The target is a PqqD family protein of the HPr-rel-A system from Desulfacinum.

Target sequence: MKREDGRWRANKSWVHPYEWDQTVLYHELSGDLHILSPIAEAVWRRLEEGPAATAELVNRVRGELDLQWTADLEEQVVALFQEMDASGLIERTFP

Starting nanobody, numbered sequentially along the chain: QVQLQESGGGLVQPGGSLRLSCAASGTSVGDFFMGWYRQAPGKERELVASILSDGDTYYAESVEGRFTISRDNVKNTLYLQMNSLKPEDTAMYYCRDTWRNSWGQGTQVTVSS

Predicted structure:
């Protein structure tokens, strides 16, 4: 199937994870610390395995966390991807 | 610039059917999150159905089994097939690209009792 929504990857060059009670990401260039929600943690862990399409990440989150897909969840997931991208934690690999 | 234009609304008797269309430009209906919302007079806008980039679908409980969301990536068009329509389905129906927070202008569906 040649219709793609682009792929995401973790920005491992500058982002360093720490596995405490929660996963915390340290961004070396900004100096920011990011405490990951369960949804963000699931996204990050899948991306540590390699790049993934948006749909693949959504399906991983739904499966791991046993979440019902609602308007609230859809908006939370979209906002999360946009926030992680803007913070330099993840990036699109598809120009 | 994302543009979404709905069509296919109208007046229908209870038990009837309608098919809504949403022609998209500036975005792909197969890309991220596309969906149908509706707003009845005096009520809040609610999610009716959504389709994810991989084709998985979600439906509000009130329409489950009666409505079907689909898309045609070649025509770049999102669809909502509405069967067994009830007066409670009367509303303005909107197409939305959730990723870009873009809305169409809406198409009216009126189910007369």
């Amino acid at each position: 199937m040649k219709r793609e929504d682009g792929r995401w990857r973790a920005n491992k060059s500058w982002v360093h994870p720490y596995e405490w009670d929660q996963t915390v990401l340290y961004h070396e260039l900004s100096g920011d610390l990011h405490i990951l929600s369960p949804i963000a943690e699931a996204v990050w862990r899948r991306l540590e395995e390699g790049p993934a399409a948006t749909a693949e990440l959504v399906n991983r989150v739904r499966g791991e966390l046993d979440l019902q897909w609602t308007a609230d969840l859809e908006e939370q997931v979209v906002a999360l991807f946009q926030e992680m991208d803007a913070s330099g934690l993840i990036e699109r690999t598809f120009p | 610039q994302v543009q979404l234009q709905e069509s296919g609304g109208g007046l229908v008797q209870p038990g009837g059917s309608l098919r809504l269309s949403c022609a998209a430009s500036g975005t792909s209906v197969g890309d991220f999150f596309m969906g149908w919302y509706r707003q009845a007079p005096g009520k809040e806008r609610e999610l009716v159905a959504s389709i994810l980039s991989d084709g998985d679908t979600y439906y509000a409980e009130s329409v489950e089994g009666r409505f079907t969301i689909s898309r045609d990536n070649v025509k770049n068009t999102l669809y909502l097939q509405m069967n067994s329509l009830k007066p409670e389905d009367t509303a303005m129906y909107y197409c939305r690209d959730t990723w870009r927070n873009s809305w169409g202008q809406g198409t009216q569906v009126t189910v007369s009792s």

All structures and binding effects here are model predictions, and experiments might tell a different story.

We begin with D31L, in the binder's CDR1, where Asp31 has no steady contact with the target. The result is a large predicted loss, and the variant cannot be placed on the target with confidence. The contacts don't explain this, though an exposed loop position may simply suit a polar residue better than a leucine.

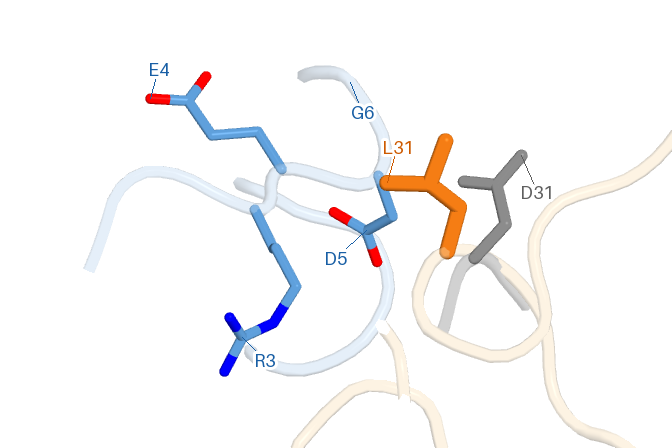
D31L on the earlier pose near target Arg3, Glu4, Asp5 and Gly6, with the old side chain gray, the new one orange and target residues blue. These views use one predicted model apiece and draw its polar contacts as dashes; the text goes by what most predictions agree on, which may be fewer bonds.

Next door, F32G removes a binder ring that rests against target Thr54 and Arg92. It ranks far worse, again without a reliable binding pose. Glycine probably leaves that surface uncovered and loosens the loop as well.

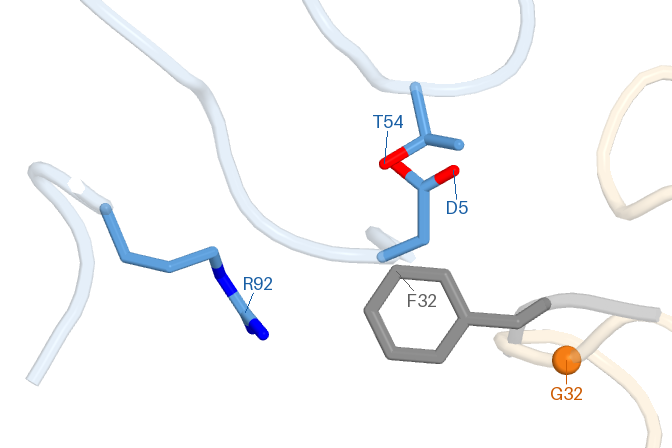
F32G on the earlier pose, with target Asp5, Thr54 and Arg92.

In CDR2, S53G takes away a serine that hydrogen-bonds to target Asp5. The predicted effect is positive, and this becomes the current lead. Gly53 makes no steady contact, and binder Ser50 loses its hydrogen bond to target Trp69, but binder Phe32 now reaches target Trp8 and binder Asp56 reaches target Ala55. Glycine may let the loop settle more comfortably.

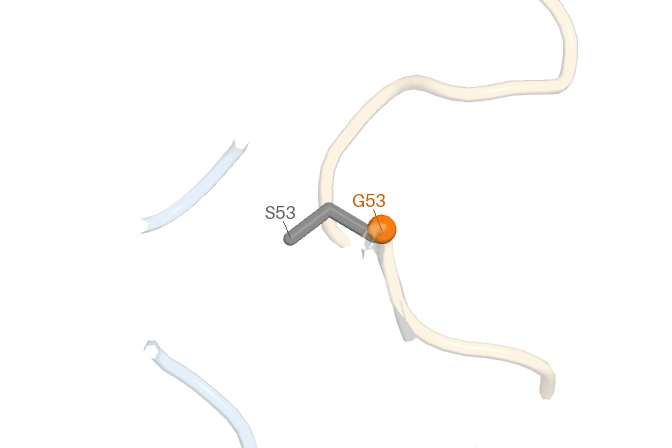
S53G in the new pose, with no target residue close enough to draw.

Y58I replaces a CDR2 tyrosine that, in the current lead, packs against target Val58, Arg62 and Trp69 and hydrogen-bonds to Asn59. The change is computed to be unfavorable. Ile58 turns up beside quite different target residues, Tyr26 and Glu28, while binder Phe32 loses target Trp8 and binder Phe33 loses target Trp69. In this sequence, the smaller side chain apparently fails to hold the original arrangement.

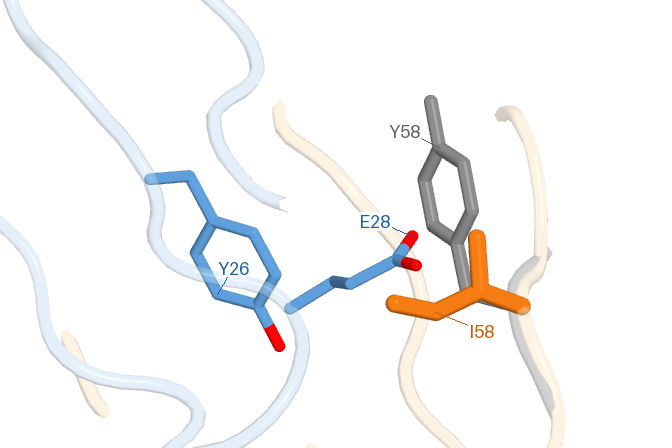
Y58I in the new pose, with target Tyr26 and Glu28.

Over in CDR3, T98N changes a threonine that hydrogen-bonds to target Glu74 and packs against it and Val78. We get a large predicted loss and no trustworthy pose. Asparagine can also donate a hydrogen bond, so threonine's compact shape and methyl group are probably what this spot needs.

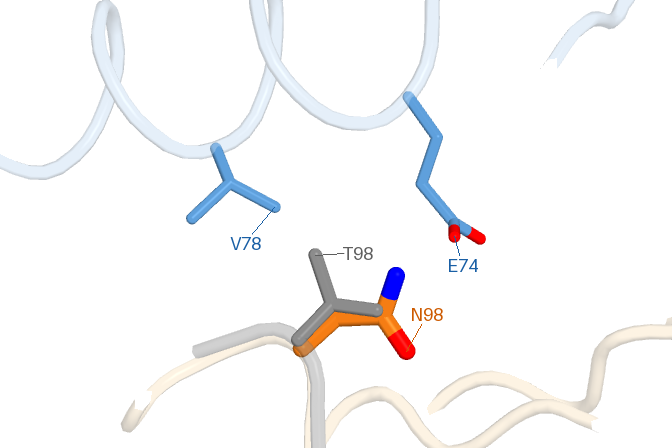
T98N on the earlier pose, with target Glu74 and Val78.

The next round is D54S+Y58K+R96G+T98S. Binder Asp54 touches target Ala55, and binder Arg96 forms a salt bridge with target Glu75, while Tyr58 and Thr98 hold the contacts we just saw. The combination ranks far worse, with no convincing complex. It removes a charge pair, an aromatic ring and a methyl group together, so we cannot single out a cause.

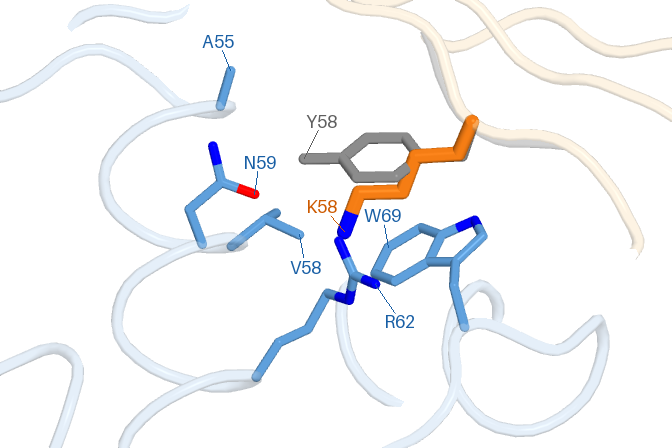
Y58K on the earlier pose, with target Ala55, Val58, Asn59, Arg62 and Trp69.

Now take W99F. The binder's Trp99 lies against target Trp8, Val78, Phe81 and Gln82, and its backbone hydrogen-bonds to Gln82. The predicted effect is strongly negative, and the pose becomes uncertain. A single ring likely covers too little of this broad, mostly hydrophobic patch.

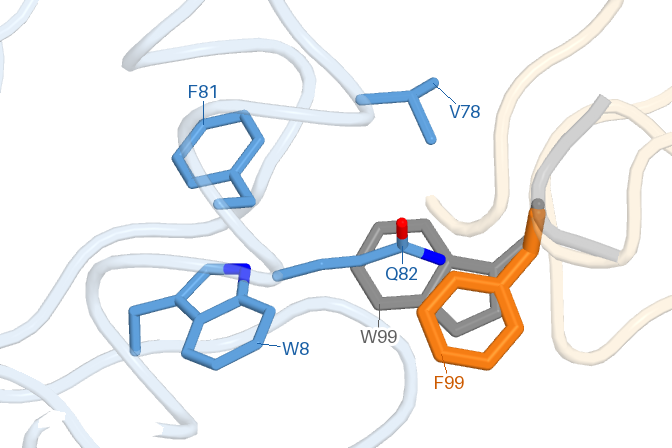
W99F on the earlier pose, with target Trp8, Val78, Phe81 and Gln82.

W99I puts a branched aliphatic side chain at the same four-residue patch. This is computed to be highly unfavorable, with no dependable pose. Hydrophobicity alone seems insufficient without the wide, flat face of tryptophan.

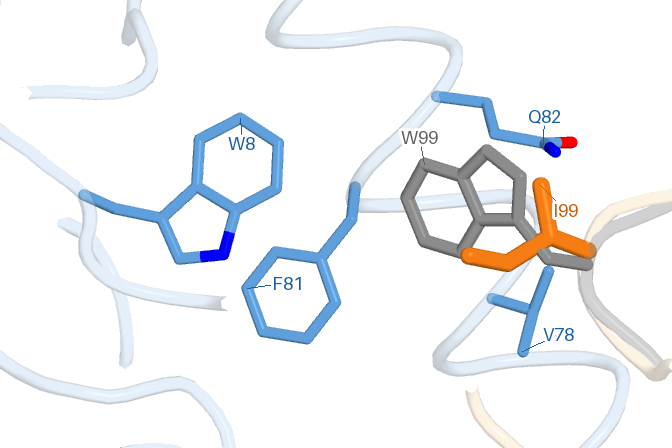
W99I on the earlier pose, with target Trp8, Val78, Phe81 and Gln82.

Back in CDR2, D54E+Y58I lengthens the acid next to target Ala55 and again replaces the tyrosine lying on target Val58, Arg62 and Trp69. The pair brings a predicted gain and becomes the current lead. Glu54 touches target Ala53, and this time Ile58 stays on target Arg62 and Trp69. Since Y58I alone ranked worse from the same parent, D54E makes the difference in this pairing, perhaps by helping the loop seat the isoleucine.

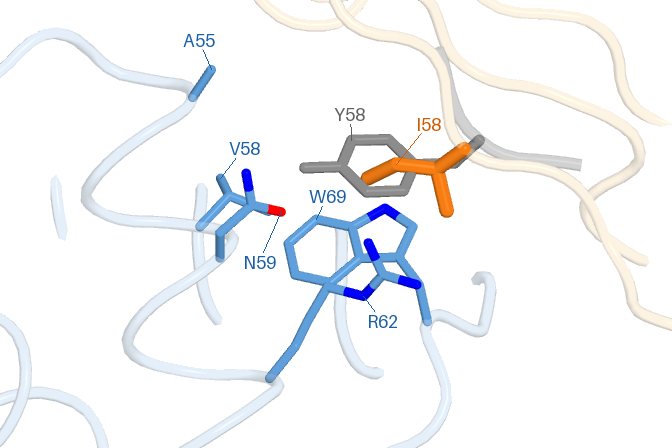
Y58I with target Ala55, Val58, Asn59, Arg62 and Trp69.

With W99N, a small polar amide replaces the tryptophan on target Trp8, Val78, Phe81 and Gln82. The variant ranks far worse and has no well-defined pose. All three replacements could in principle keep the backbone hydrogen bond, which points to the large indole ring as the important feature.

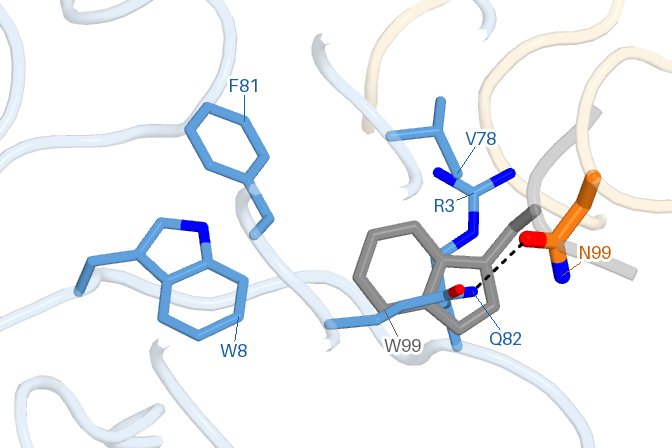
W99N with target Arg3, Trp8, Val78, Phe81 and Gln82.

I51N alters a CDR2 residue that has no steady contact with the target. It is computed to be favorable, so we carry it forward. Asn51 makes no steady contact either, but binder Thr98 adds packing against target Glu75. Any benefit is presumably indirect, perhaps through the shape of the loop.

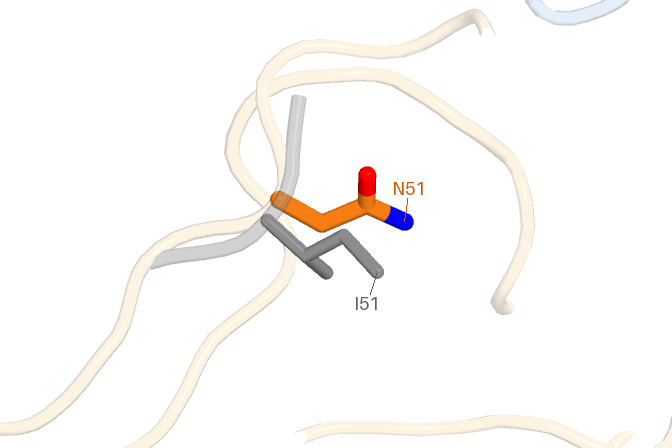
I51N, with no target residue within drawing range.

F33L shrinks a CDR1 ring that, in the current lead, touches target Thr54, Val58, Glu74, Val78 and Phe81. The outcome is a large predicted loss. Leu33 keeps only target Glu74, and binder Thr98 loses its new contact with target Glu75. Leucine appears too small to span this hydrophobic surface.

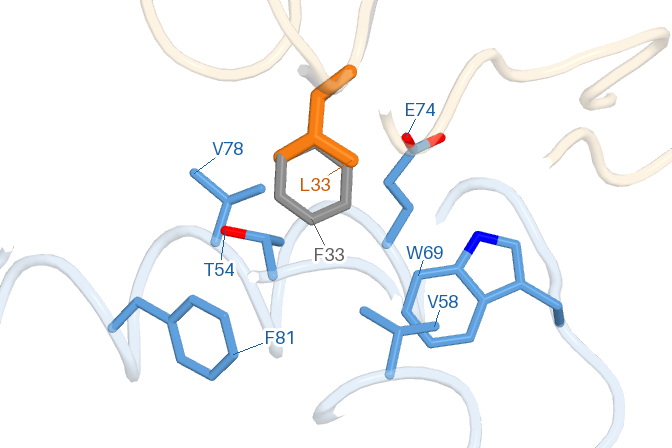
F33L with target Thr54, Val58, Trp69, Glu74, Val78 and Phe81.

G55D adds an acid at a CDR2 position with no steady target contact. The predicted effect is about neutral, and the current lead stays. Asp55 finds no partner, binder Glu54 loses a contact it had with target Asp5, and binder Asp31 comes close to that same negative charge. The position seems to tolerate a side chain without profiting from it.

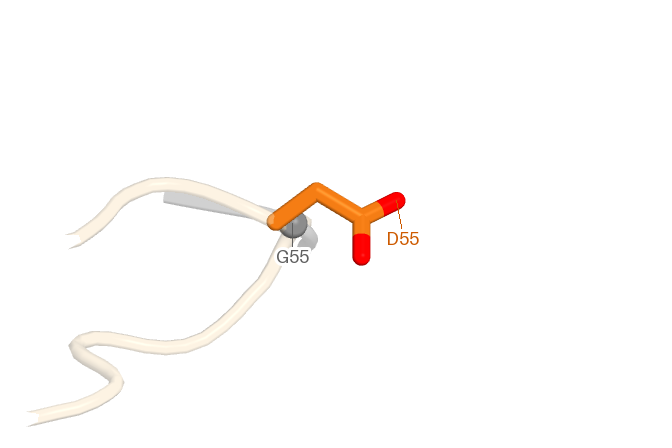
G55D, with no target residue near enough to show.

In CDR3, R100Y swaps out an arginine that also lacks a steady target contact. It ranks far worse. Tyr100 makes no lasting contact, but the whole pose shifts. Binder Phe32 moves from target Arg92 to Val78 and Phe81, while binder Phe33 gives up target Thr54 and Phe81 for Trp69. Arg100 may support the loop's shape or offer a helpful charge near an acidic surface.

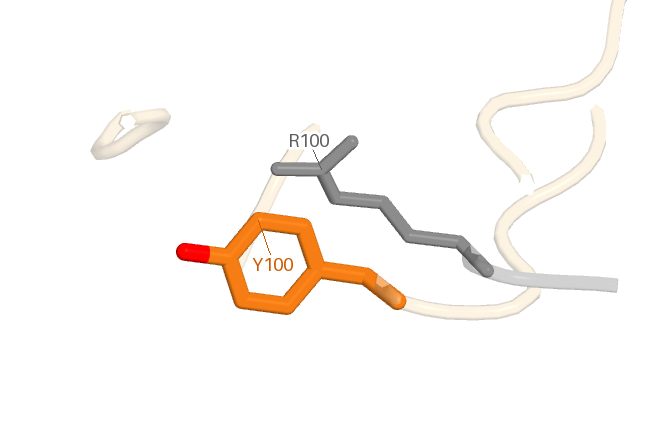
R100Y, with no target residue close enough to appear.

Then comes G30S+G53P+I58L+R100N. Binder Gly30 just grazes target Glu4, Gly53 and Arg100 have no steady partners, and Ile58 sits on target Arg62 and Trp69. The predicted effect is strongly negative. In a shifted pose, Pro53 meets target Ala55 and Val58, Leu58 keeps only target Trp69, and CDR1 picks up target Lys2 and Arg3. Binder Phe32 and Phe33 lose the same contacts as with R100Y, which casts suspicion on removing Arg100, though any of these mutations could contribute.

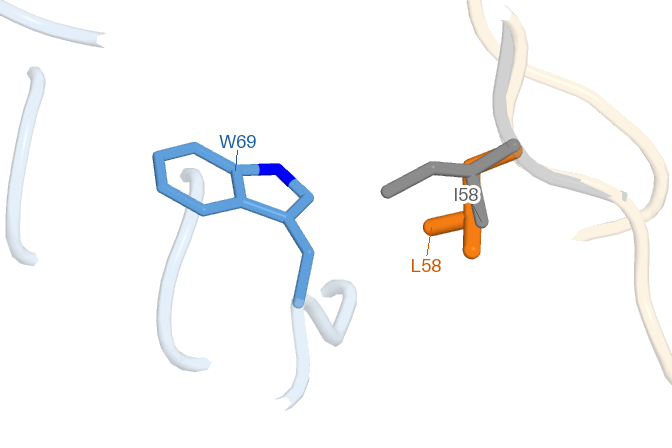
I58L in the new pose, with target Trp69.

In L52P+G53M+D56G+R96H, binder Leu52 starts out against target Ala55 and Val58, Asp56 against target Ala55, and Arg96 paired with target Glu75, while Gly53 has no steady contact. The set is computed to be very unfavorable and yields no credible pose. Proline may distort CDR2, and mostly neutral histidine is a poor salt-bridge partner, but we cannot separate these effects.

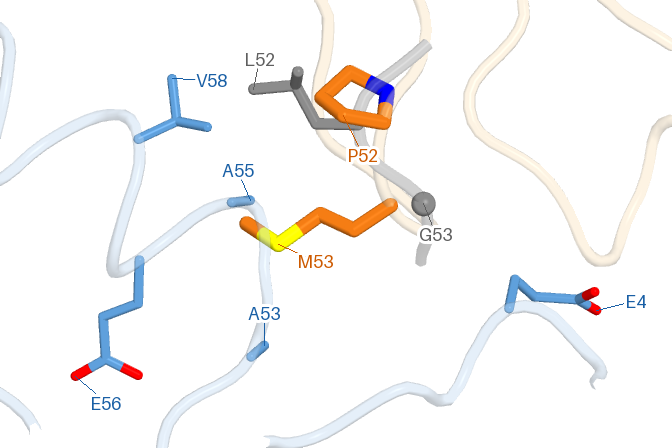
L52P+G53M on the earlier pose, with target Glu4, Ala53, Ala55, Glu56 and Val58.

F32D+I58T+T98A+W99F involves all three loops. On the target, Phe32 covers Thr54 and Arg92, Ile58 covers Arg62 and Trp69, Thr98 meets Glu74, Glu75 and Val78, and Trp99 occupies the patch around Phe81. We see a large predicted loss, with the binder's placement unresolved. W99F already did that alone in an earlier lead, and the other mutations likely strip away still more nonpolar packing.

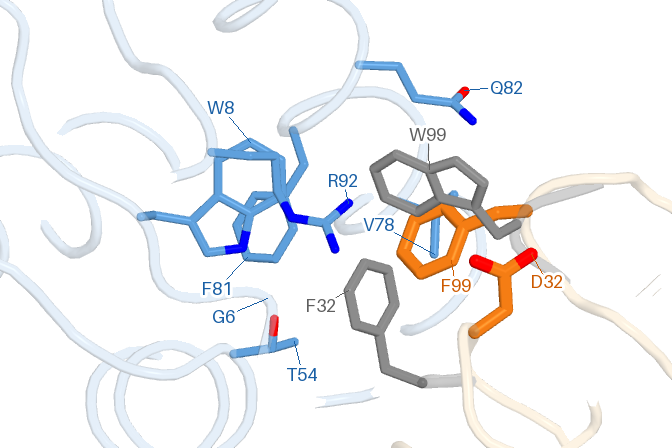
W99F+F32D on the earlier pose, with target Trp8, Thr54, Val78, Phe81, Gln82 and Arg92.

S28T+G30R+F32Y+F33W stays within CDR1. Binder Ser28 has no steady partner, Gly30 brushes target Glu4, Phe32 lies on target Thr54 and Arg92, and Phe33 spans the surface from target Thr54 to Phe81. This one ranks worse. Trp33 adds target Trp69 and Val77 and a hydrogen bond to Glu74, but Thr28, Arg30 and Tyr32 make no steady contacts. Binder Thr98 loses its own bond to target Glu74, and framework Leu47 leaves target Trp69 and Thr70. The larger ring may crowd its neighbors, although it is not tested alone.

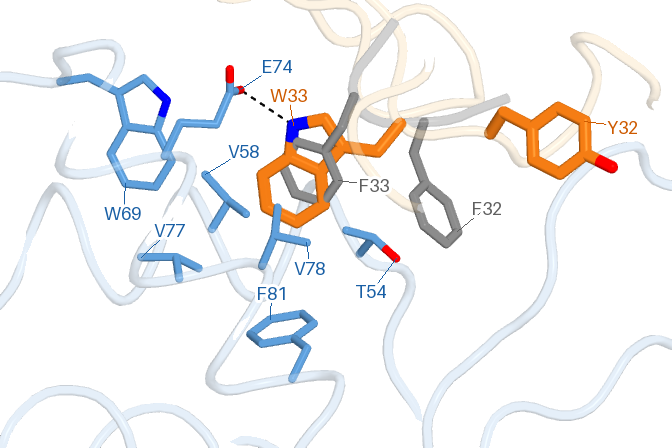
F33W+F32Y with target Thr54, Val58, Trp69, Glu74, Val77, Val78 and Phe81.

Now consider F32I+G55D+D56N+T57I. Binder Phe32 touches target Thr54 and Arg92, Asp56 touches target Ala55, and Gly55 and Thr57 have no steady partners. The result is a predicted gain, and we have a new lead. Ile32 and Asn56 keep their predecessors' contacts, while Asp55 and Ile57 add none, so contacts don't explain the improvement. G55D was neutral alone, and no single mutation can take the credit, but position 32 evidently need not be aromatic.

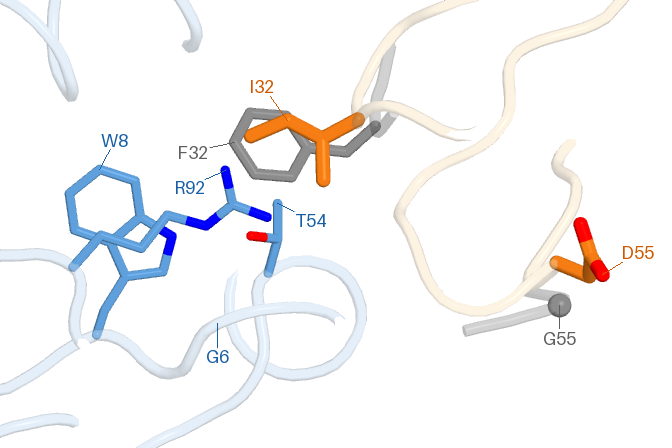
F32I+G55D with target Gly6, Trp8, Thr54 and Arg92.

That design is the best overall. It carries F32I+I51N+S53G+D54E+G55D+D56N+T57I+Y58I, ranks far better than the start in predicted binding, and has a confidently modelled interface.

Final sequence: QVQLQESGGGLVQPGGSLRLSCAASGTSVGDIFMGWYRQAPGKERELVASNLGEDNIIYAESVEGRFTISRDNVKNTLYLQMNSLKPEDTAMYYCRDTWRNSWGQGTQVTVSS

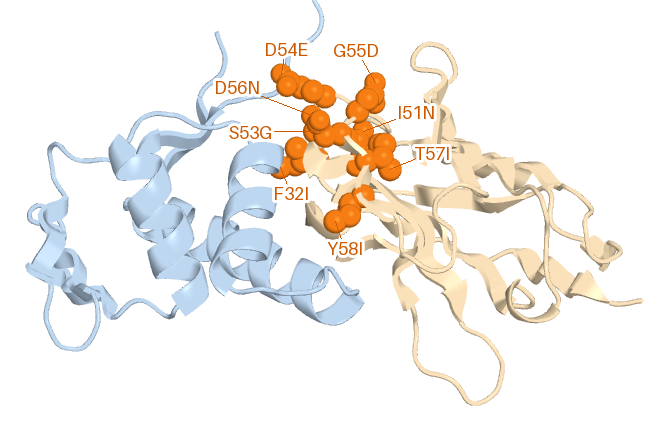
The final complex, with the target pale blue, the binder pale orange and the side chains that differ from the start as orange spheres.

So what does this target want? The predictions favor large aromatics on its hydrophobic helical face, with binder Trp99 over target Trp8, Val78, Phe81 and Gln82, and binder Phe33 reaching from target Thr54 and Val58 to Phe81. They favor compact Thr98 hydrogen-bonding to target Glu74, joined there by binder Tyr37 and Ser50. Arg96 supplies a positive charge for target Glu75, though it is never changed alone.

Around that core, the predictions favor nonpolar binder side chains: Ile32 or Phe32 on target Thr54 and Arg92, Leu47 on target Trp69 to Ala71, Leu52 on target Ala55 and Val58, and Ile58, accompanied by Glu54, on target Arg62 and Trp69. CDR2 offers the most room for change, including Asn51 and Gly53.

They argue against shrinking Phe33 or Trp99, removing the side chain at position 32, or trading Thr98 for an amide. They also caution against hydrophobic replacements for binder Asp31 and Arg100, where mutations bring large predicted losses even though neither residue steadily touches the target.